# Mutating an antibody against MurR

The target is the HTH-type transcriptional regulator MurR from Lysinibacillus: MNLLDRMRDQFHSFTEKEQVIASYIIQRTSIQNENITVLAKELNTSPATITRFCKKVGCKSFIEMKMELERGAAIHKSLNNQRT

The starting antibody Fv, numbered sequentially along each chain, is: VH: EVQLQESGPSLVKPSQTLSLTCSVTGDSVTNNPWSWIRKFPGNKLEYMGYITRSGKTYYHPSLKSRISITRDTSKNQHYLQLSSVTTEDTATYYCANVFRDYWGEGTLVTVSA VL: DIVLTQSPATLSVTPGDSVSLSCRASQSVDSELHWYQQKSHESPRLLIKYASTLQSGIPSRFSGSGSGTDFTLSINSVETEDFGMYFCQQDYRLPFTFGGGTKLEIK

Predicted complex (target, then binder):
Amino acid sequence: MNLLDRMRDQFHSFTEKEQVIASYIIQRTSIQNENITVLAKELNTSPATITRFCKKVGCKSFIEMKMELERGAAIHKSLNNQRT
Amino acid sequence: EVQLQESGPSLVKPSQTLSLTCSVTGDSVTNNPWSWIRKFPGNKLEYMGYITRSGKTYYHPSLKSRISITRDTSKNQHYLQLSSVTTEDTATYYCANVFRDYWGEGTLVTVSA
Amino acid sequence: DIVLTQSPATLSVTPGDSVSLSCRASQSVDSELHWYQQKSHESPRLLIKYASTLQSGIPSRFSGSGSGTDFTLSINSVETEDFGMYFCQQDYRLPFTFGGGTKLEIK
């Protein structure tokens, strides 16, 4: 189960702030080019809160979460190409 | 395919307000945070501030009393205003999204009496 | 403010040489350190993101390493197109800052 699926499965157990962060990530094609400080400003929260959310979903950091999301996207793209 | 182009005056007198426009093509101005960066004579780069996708701003503390970054979604543009300029504000001004490596060509603004 | 100190200020080399450019941060930026190239009359161009991730379209002779406070940009076998300015940039903590640059020039 990839990271996005874990976020969707846990969504209703997240706090209101965690749901804002999760919703942003789920609705984006990629967050590879997001900066944690700019994202915190966008979401009216702090970098520390985003880091805690990353750890809650099993990542050590925001950078690691970006890498895991990008890896999952690459795997999904590869599987779709094989079916076509 | 995203393109950024700065426009505005190349010469501004001290005490006036510097106003620059960044025109965005190939994407909506609301799809990315946008920054203004300037390069002084002698190759020093300064990150001036940004506007987020929802319109929230950050300004470098040394500029906070003089800077405004805004946007117009209908024109697909974002703007820099820097008030009370001095000769120390002479620089090449870039609009950019450094996180996606989108940079305008830059525009030299000289502040001189 | 996090100060990024680049050294040397100028590096004179012959094409074919291999070189290393240093960027040292005044406090940890973890891996939020990026490298740009800027040639005369051009906008900056991103070479390396997150200390070591080579960007699409950048030749493989470029590489980056480091974390925390000490970072290195390496160019294996410099080509004539590589001459210009190189800047490091951190986006770990506001205000975001750039290093003072290293000029890579022909000997």
């Amino acid at each position: 189960m990839n990271l996005l699926d874990r976020m969707r499965d846990q969504f209703h157990s997240f706090t209101e702030k965690e749901q804002v962060i999760a919703s942003y990530i789920i609705q984006r094609t990629s967050i590879q080019n997001e900066n944690i400080t700019v994202l915190a400003k966008e979401l009216n929260t702090s970098p520390a809160t985003i880091t805690r959310f990353c750890k809650k979903v099993g990542c050590k950091s925001f950078i690691e979460m970006k890498m895991e999301l990008e890896r999952g996207a690459a795997i999904h793209k590869s599987l779709n190409n094989q079916r076509t | 395919e995203v393109q950024l182009q700065e426009s505005g005056p190349s010469l501004v007198k001290p005490s006036q307000t510097l106003s620059l426009t960044c025109s965005v093509t190939g994407d909506s101005v609301t799809n990315n945070p946008w920054s203004w960066i300037r390069k002084f004579p002698g190759n020093k780069l300064e990150y001036m501030g940004y506007i987020t996708r929802s319109g929230k701003t950050y300004y470098h503390p040394s500029l906070k009393s003089r800077i405004s970054i805004t946007r117009d979604t209908s024109k697909n543009q974002h703007y820099l205003q820097l008030s009370s300029v001095t000769t120390e504000d002479t620089a090449t001004y870039y609009c950019a999204n450094v996180f996606r490596d989108y940079w305008g060509e830059g525009t030299l603004v000289t502040v001189s009496a | 403010d996090i100060v990024l100190t680049q050294s040397p200020a100028t590096l004179s080399v012959t094409p074919g040489d291999s070189v290393s450019l240093s960027c040292r941060a005044s406090q940890s930026v973890d891996s939020e350190l990026h490298w740009y190239q800027q040639k005369s009359h051009e906008s900056p161009r991103l070479l390396i993101k997150y200390a070591s991730t080579l960007q699409s379209g950048i030749p493989s002779r470029f590489s980056g390493s480091g974390s925390g406070t000490d970072f290195t940009l390496s160019i294996n076998s410099v080509e004539t197109e590589d001459f210009g300015m190189y800047f490091c940039q951190q986006d770990y903590r506001l205000p975001f800052t750039f290093g003072g640059g290293t000029k890579l020039e022909i000997k």

All structures and outcomes here are computed rather than measured, so real binding may differ.

1. Heavy-chain Asn31→Ser/Thr52→Gln alters CDR-H1 and CDR-H2 of the starting design, our first template. Asn31 grazes target Arg28, while Thr52 rests against target Lys41 and Glu42 and hydrogen-bonds to the latter. The modelled interaction gets weaker. Ser31 still grazes Arg28, but Gln52 bonds to the backbone of Glu42 instead, and heavy-chain Lys56 loses its hold on the target. The longer glutamine may disturb the loop, though the two mutations cannot be judged separately.

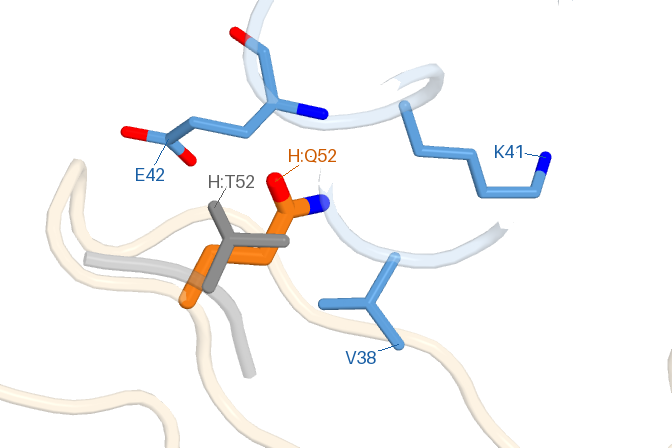
Heavy-chain Thr52→Gln beside target Val38, Lys41 and Glu42, with the old side chain gray, the new one orange and the target's residues blue. The close-ups each come from a single predicted structure, whose polar contacts are dashed; only those that persist from model to model count as bonds in the text.

2. Heavy-chain Lys56→Gln replaces a CDR-H2 residue that lies against target Lys41 and hydrogen-bonds to the backbone of target Glu42. This is expected to hurt badly, and the antibody no longer has a reliable predicted position on the target. Glutamine can also donate a hydrogen bond, so lysine's reach or positive charge probably matters beside this acidic residue.

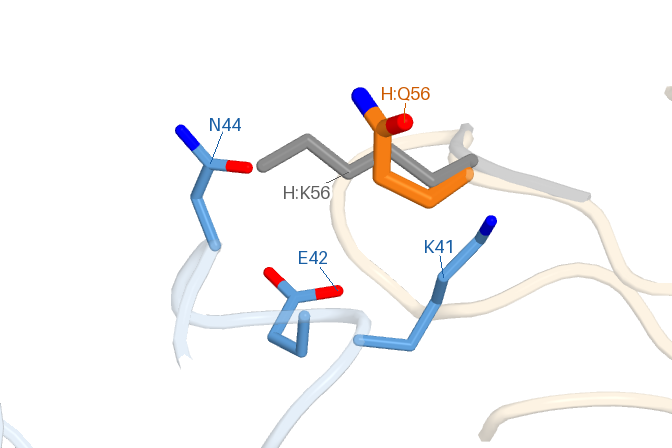
Heavy-chain Lys56→Gln, overlaid on the template's pose, with target Lys41, Glu42 and Asn44.

3. Light-chain Phe96→Asn changes a CDR-L3 ring that covers target Thr37 and Val38. The variant is expected to be a much weaker binder, with no dependable docking arrangement. In this template the ring may supply nonpolar support that a small amide cannot replace.

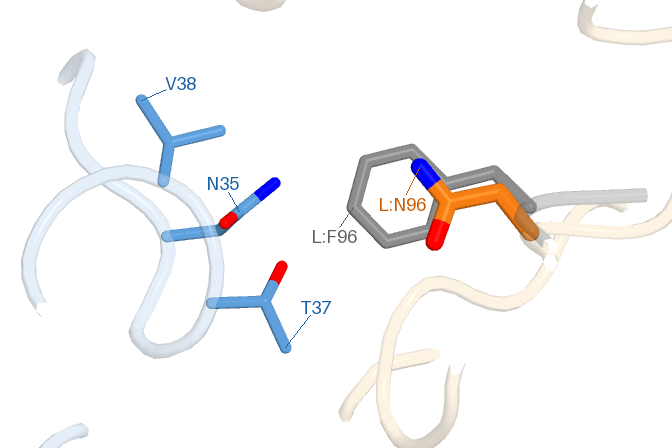
Light-chain Phe96→Asn with target Asn35, Thr37 and Val38.

4. Light-chain Leu94→Asp puts a negative charge in CDR-L3, where leucine touches target Thr37. The modelled interaction gets stronger, and this variant becomes the template. Asp94 still touches Thr37, the backbone of light-chain Tyr92 gains a hydrogen bond to that residue, and heavy-chain Tyr58 meets target Lys41, although some other heavy-chain contacts fade. Aspartate may suit the positive charge of nearby Lys41, but no salt bridge appears in this structure.

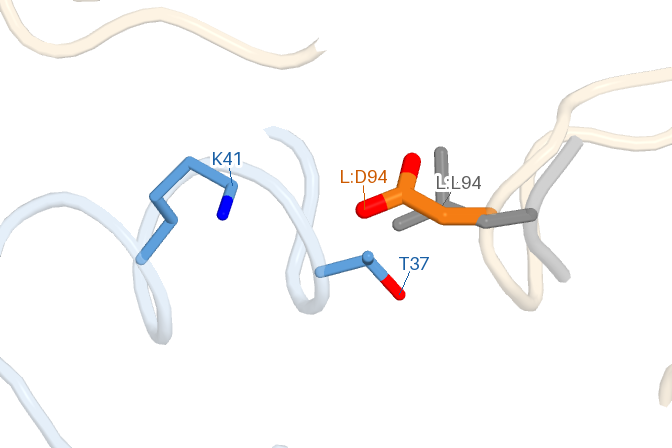
Light-chain Leu94→Asp with target Thr37 and Lys41.

5. Light-chain Tyr92→Leu removes the ring from a CDR-L3 residue whose backbone hydrogen-bonds to target Thr37. The modelled interaction stays about the same, so the template keeps tyrosine. Leu92 makes the same bond, while light-chain contacts with target Thr37, Pro47 and Ile63 slip elsewhere. A bond made through the backbone can plausibly survive many side-chain changes.

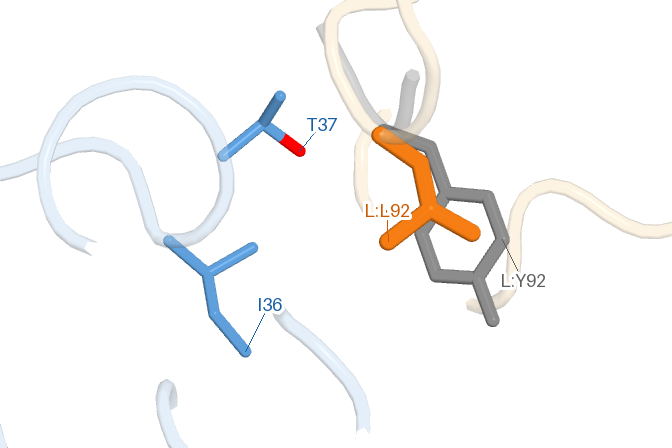
Light-chain Tyr92→Leu with target Ile36 and Thr37.

6. Light-chain Tyr92→Phe removes only the hydroxyl from the same residue, whose link to target Thr37 runs through its main chain. This is expected to make little difference, and the template stands. The backbone bond persists and the surrounding contacts hold, suggesting that the hydroxyl contributes little.

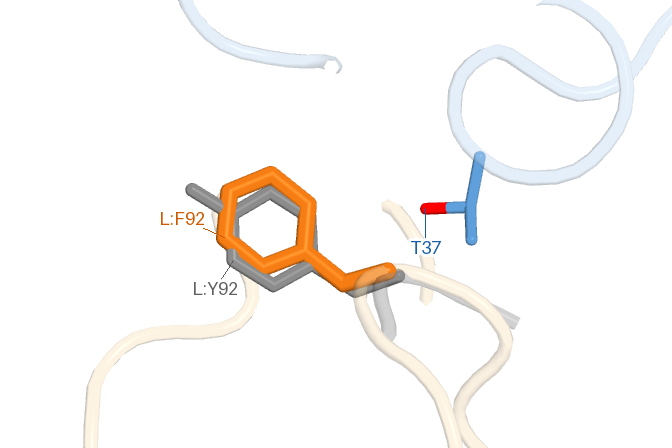
Light-chain Tyr92→Phe with target Thr37.

7. Heavy-chain Tyr58→His is paired with light-chain Phe96→Tyr. Tyr58, in CDR-H2, leans on target Lys41, and Phe96 covers target Thr37 and Val38. The modelled interaction gets far weaker, leaving the antibody's placement uncertain. The added hydroxyl could be crowded or buried without a partner, or histidine could be a poorer neighbor for the lysine. Either mutation might be responsible.

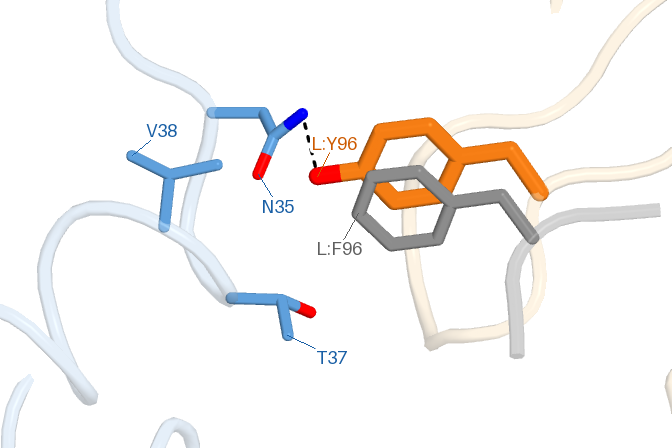
Light-chain Phe96→Tyr with target Asn35, Thr37 and Val38.

8. Heavy-chain Phe99→Ile comes with light-chain Tyr92→Glu. Phe99, in CDR-H3, lies along the target loop at Asn33 and Glu34, while Tyr92 makes its backbone bond to target Thr37. Together they are expected to hurt severely, and no trustworthy complex emerges. Since light-chain position 92 has tolerated other changes, losing the flat ring of Phe99 is a reasonable suspect, but glutamate's new charge could also be at fault.

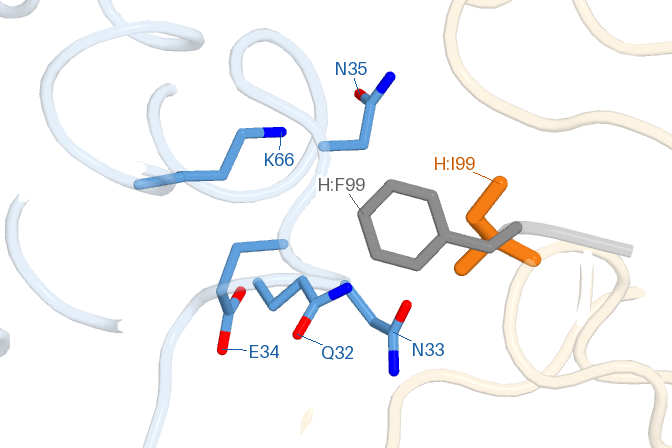
Heavy-chain Phe99→Ile with the target loop from Gln32 to Asn35 and target Lys66.

9. Heavy-chain Ser54→Phe joins light-chain Tyr92→Arg. Ser54, in CDR-H2, hydrogen-bonds to target Glu42 through both backbone and side chain, and Tyr92 bonds to target Thr37. The result is expected to be a weaker binder. Arg92 keeps the backbone bond, and Phe54 settles against target Tyr24 and Glu42. Heavy-chain Arg53 gains a salt bridge to Glu42, but heavy-chain positions 52, 54 and 56 all lose their hydrogen bonds to it. That trade may explain the decline, although arginine's effect is not isolated.

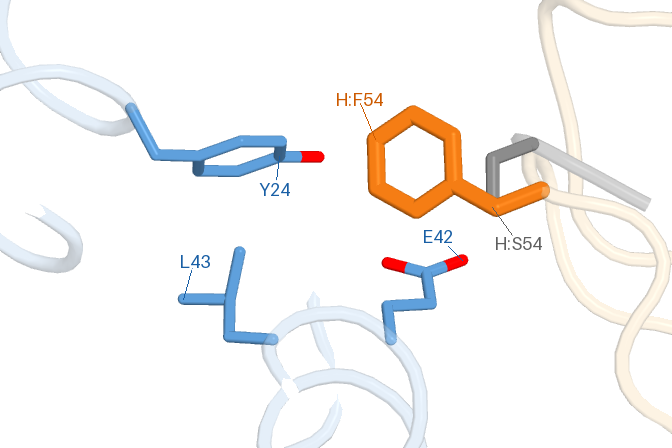
Heavy-chain Ser54→Phe with target Tyr24, Glu42 and Leu43.

10. Light-chain Glu32→Tyr/Phe96→Met changes CDR-L1 and CDR-L3. Glu32 touches target Ile63, and Phe96 sits over target Thr37 and Val38. The pair is expected to help, and both mutations enter the template. Tyr32 spreads across target Ile36, Phe62 and Ile63, whereas Met96 only brushes its surroundings. The backbone bond from light-chain Asp91 also shifts from target Asn35 to Thr37. An aromatic ring should suit that hydrophobic patch better than a carboxylate, though neither mutation can take sole credit.

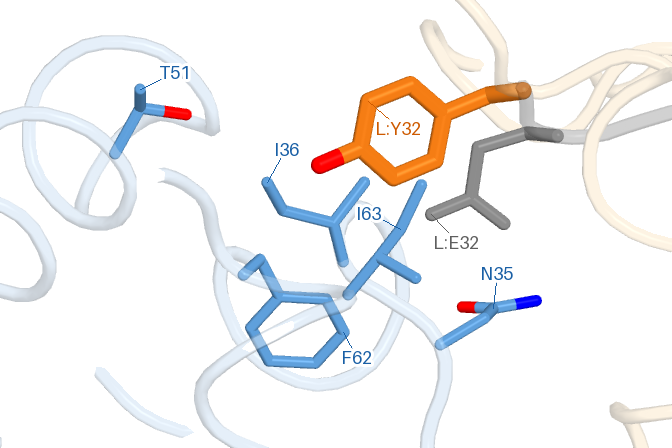
Light-chain Glu32→Tyr with target Asn35, Ile36, Thr51, Phe62 and Ile63.

11. Heavy-chain Asn97→Ser accompanies light-chain Tyr32→Arg. Asn97, in CDR-H3, has no lasting contact with the target, while Tyr32 covers target Ile36, Phe62 and Ile63. Here the modelled interaction gets much weaker, and the prediction cannot place the antibody with confidence. Arginine likely fits the hydrophobic patch poorly, but Asn97 could also be helping to shape its own loop.

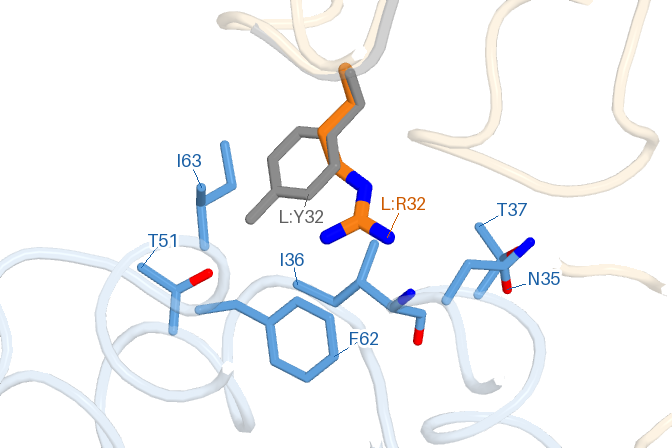
Light-chain Tyr32→Arg, overlaid on the template's pose, with target residues including Ile36, Phe62 and Ile63.

12. Heavy-chain Thr57→Tyr is combined with light-chain Asp94→Ser. Thr57, in CDR-H2, hydrogen-bonds through its backbone to target Lys41, and Asp94 now just skims target Thr37. This variant is expected to be a far weaker binder. Both contacts survive, and the visible loss is between light-chain Tyr32 and target Phe62. The contacts do not explain so large a drop; added bulk or the missing negative charge might contribute.

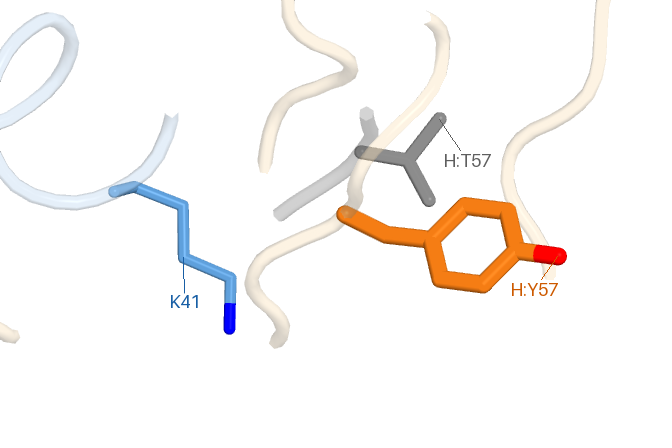
Heavy-chain Thr57→Tyr with target Lys41.

13. Light-chain Met96→Ser shortens a side chain that lightly touches target Asn35, Thr37 and Val38. The modelled interaction is essentially unchanged, and methionine stays. Ser96 makes no persistent target contact, light-chain Asp94 gains a hydrogen bond to Thr37, and light-chain Asp91 loses one. Compared with variant 3, this suggests that the current template depends less on position 96, perhaps because light-chain Tyr32 offers support elsewhere.

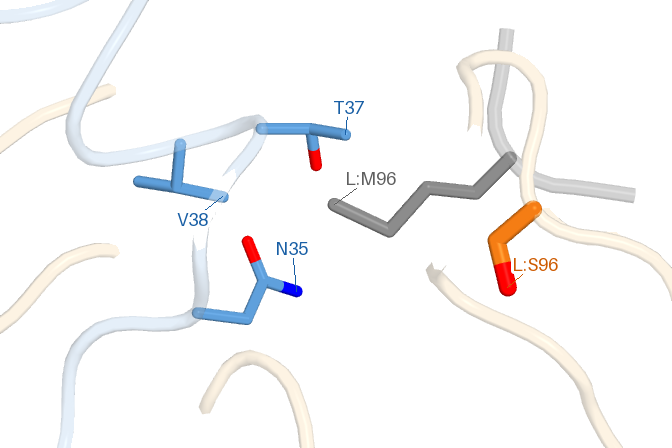
Light-chain Met96→Ser with target Asn35, Thr37 and Val38.

14. Light-chain Asp91→Gly/Met96→Phe makes two changes in CDR-L3. Asp91 touches and hydrogen-bonds to target Asn35, and its backbone bonds to target Thr37; Met96 has only glancing contacts nearby. The combination is expected to hurt. Phe96 again covers target Thr37 and Val38, but Gly91 offers only a backbone bond to Asn35. Losing aspartate's side-chain bond and loosening the loop may cost more than the ring returns, though the ring itself may fit this template less well.

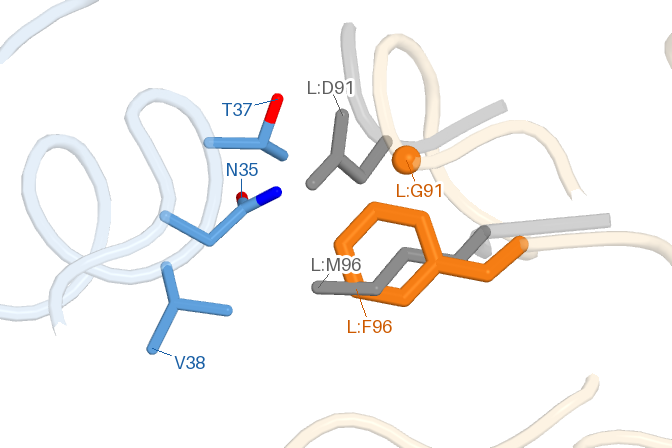
Light-chain Asp91→Gly/Met96→Phe with target Asn35, Thr37 and Val38.

15. Heavy-chain Val98→Thr swaps a methyl for a hydroxyl at a CDR-H3 position with no consistent target contact. The modelled interaction gets stronger, and Thr98 joins the template. It makes no steady contact either, and light-chain Tyr32 loses touch with target Phe62, so the contacts do not account for the gain. Threonine may influence the loop that presents heavy-chain Phe99.

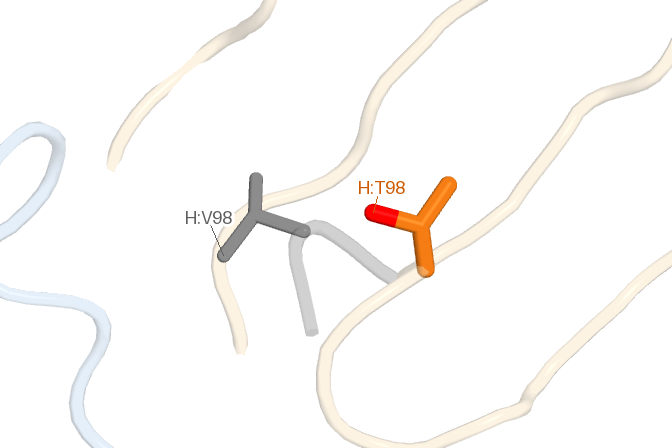
Heavy-chain Val98→Thr, with the previous template overlaid on the new pose and no target residue near enough to draw.

16. Light-chain Tyr50→Phe trims a CDR-L2 residue that rests on target Ile63 and hydrogen-bonds to target Lys66. This is expected neither to help nor to hurt appreciably, so tyrosine remains. Phe50 lies against both residues without the hydrogen bond. The ring seems to do most of the work, perhaps because water can readily satisfy an exposed lysine.

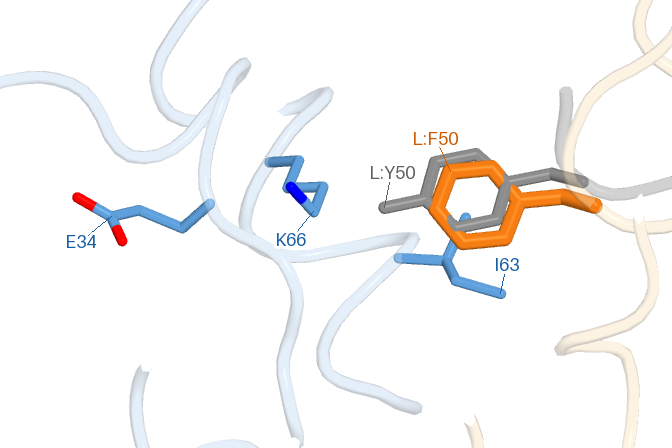
Light-chain Tyr50→Phe with target Glu34, Ile63 and Lys66.

17. Heavy-chain Thr52→Asn returns to the CDR-H2 threonine that nestles against target Lys41 and Glu42 and hydrogen-bonds to Glu42. It is expected to be a much weaker binder. Asn52 still bonds to Glu42 but no longer touches Lys41, while heavy-chain Lys56 loses Glu42 and heavy-chain Arg53 loses target Arg28. A new salt bridge from light-chain Asp94 to Lys41 does not compensate. Together with variant 1, this suggests that threonine's compact, branched shape organizes the loop in a way these amides cannot.

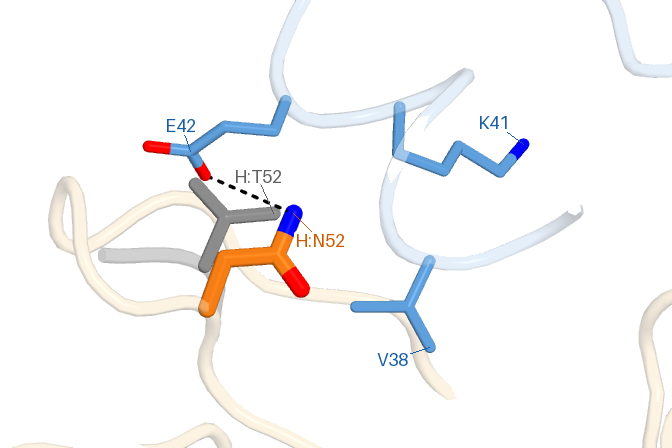
Heavy-chain Thr52→Asn with target Val38, Lys41 and Glu42.

18. Heavy-chain Phe99→Trp is joined by light-chain Lys49→Phe. Phe99 lies along target Asn33, Glu34 and Asn35, while Lys49, a framework residue, has no stable target contact in this template. The modelled interaction gets weaker. Trp99 hydrogen-bonds to the target backbone at Gln32 and Glu34 and reaches target Phe62, Ile63 and Lys66; Phe49 meets target Ile63 and Met67. Meanwhile, light-chain Tyr32 loses Ile63, and light-chain Tyr50 and Asp91 lose hydrogen bonds to Lys66 and Asn35. The bulky newcomers may be displacing better-fitting contacts.

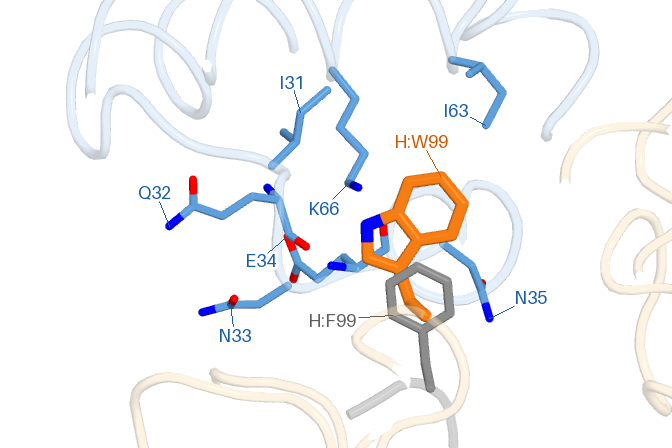
Heavy-chain Phe99→Trp with the target stretch from Ile31 to Asn35 and target Ile63 and Lys66.

The best design is variant 15, carrying heavy-chain Val98→Thr and light-chain Glu32→Tyr/Leu94→Asp/Phe96→Met. It has a confidently modelled interface and is expected to be a far stronger binder than the starting antibody.

Its sequence is: VH: EVQLQESGPSLVKPSQTLSLTCSVTGDSVTNNPWSWIRKFPGNKLEYMGYITRSGKTYYHPSLKSRISITRDTSKNQHYLQLSSVTTEDTATYYCANTFRDYWGEGTLVTVSA VL: DIVLTQSPATLSVTPGDSVSLSCRASQSVDSYLHWYQQKSHESPRLLIKYASTLQSGIPSRFSGSGSGTDFTLSINSVETEDFGMYFCQQDYRDPMTFGGGTKLEIK

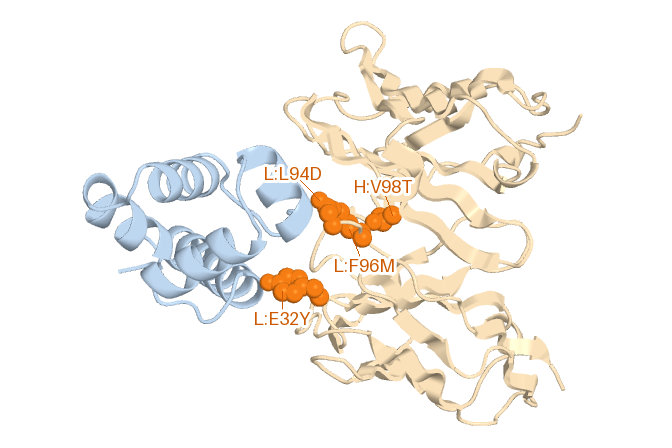
The whole final complex, with the target pale blue, the antibody pale orange and the side chains that differ from the start as orange spheres.

Around target Lys41 and Glu42, the predictions favor a precisely fitted polar loop: threonine at heavy-chain 52, a small hydrogen-bonding residue such as serine at 54, and lysine at 56. At the target's hydrophobic Ile36 and Ile63, they favor aromatic cover from light-chain positions 32 and 50, with the hydroxyl at 50 optional. Along target Asn33 to Asn35, they favor keeping heavy-chain Phe99 and light-chain Asp91, although those positions were only changed alongside others. Heavy-chain Thr98 appears to help indirectly.

Target Thr37 is held largely by the CDR-L3 backbone. Light-chain position 92 accepts leucine or phenylalanine, position 94 does better with aspartate than leucine, and what position 96 tolerates depends on the rest of the design. The predictions argue against amides at heavy-chain 52 and 56 and, more tentatively, against charge at light-chain 32 or extra bulk that gains contacts by disrupting established hydrogen bonds.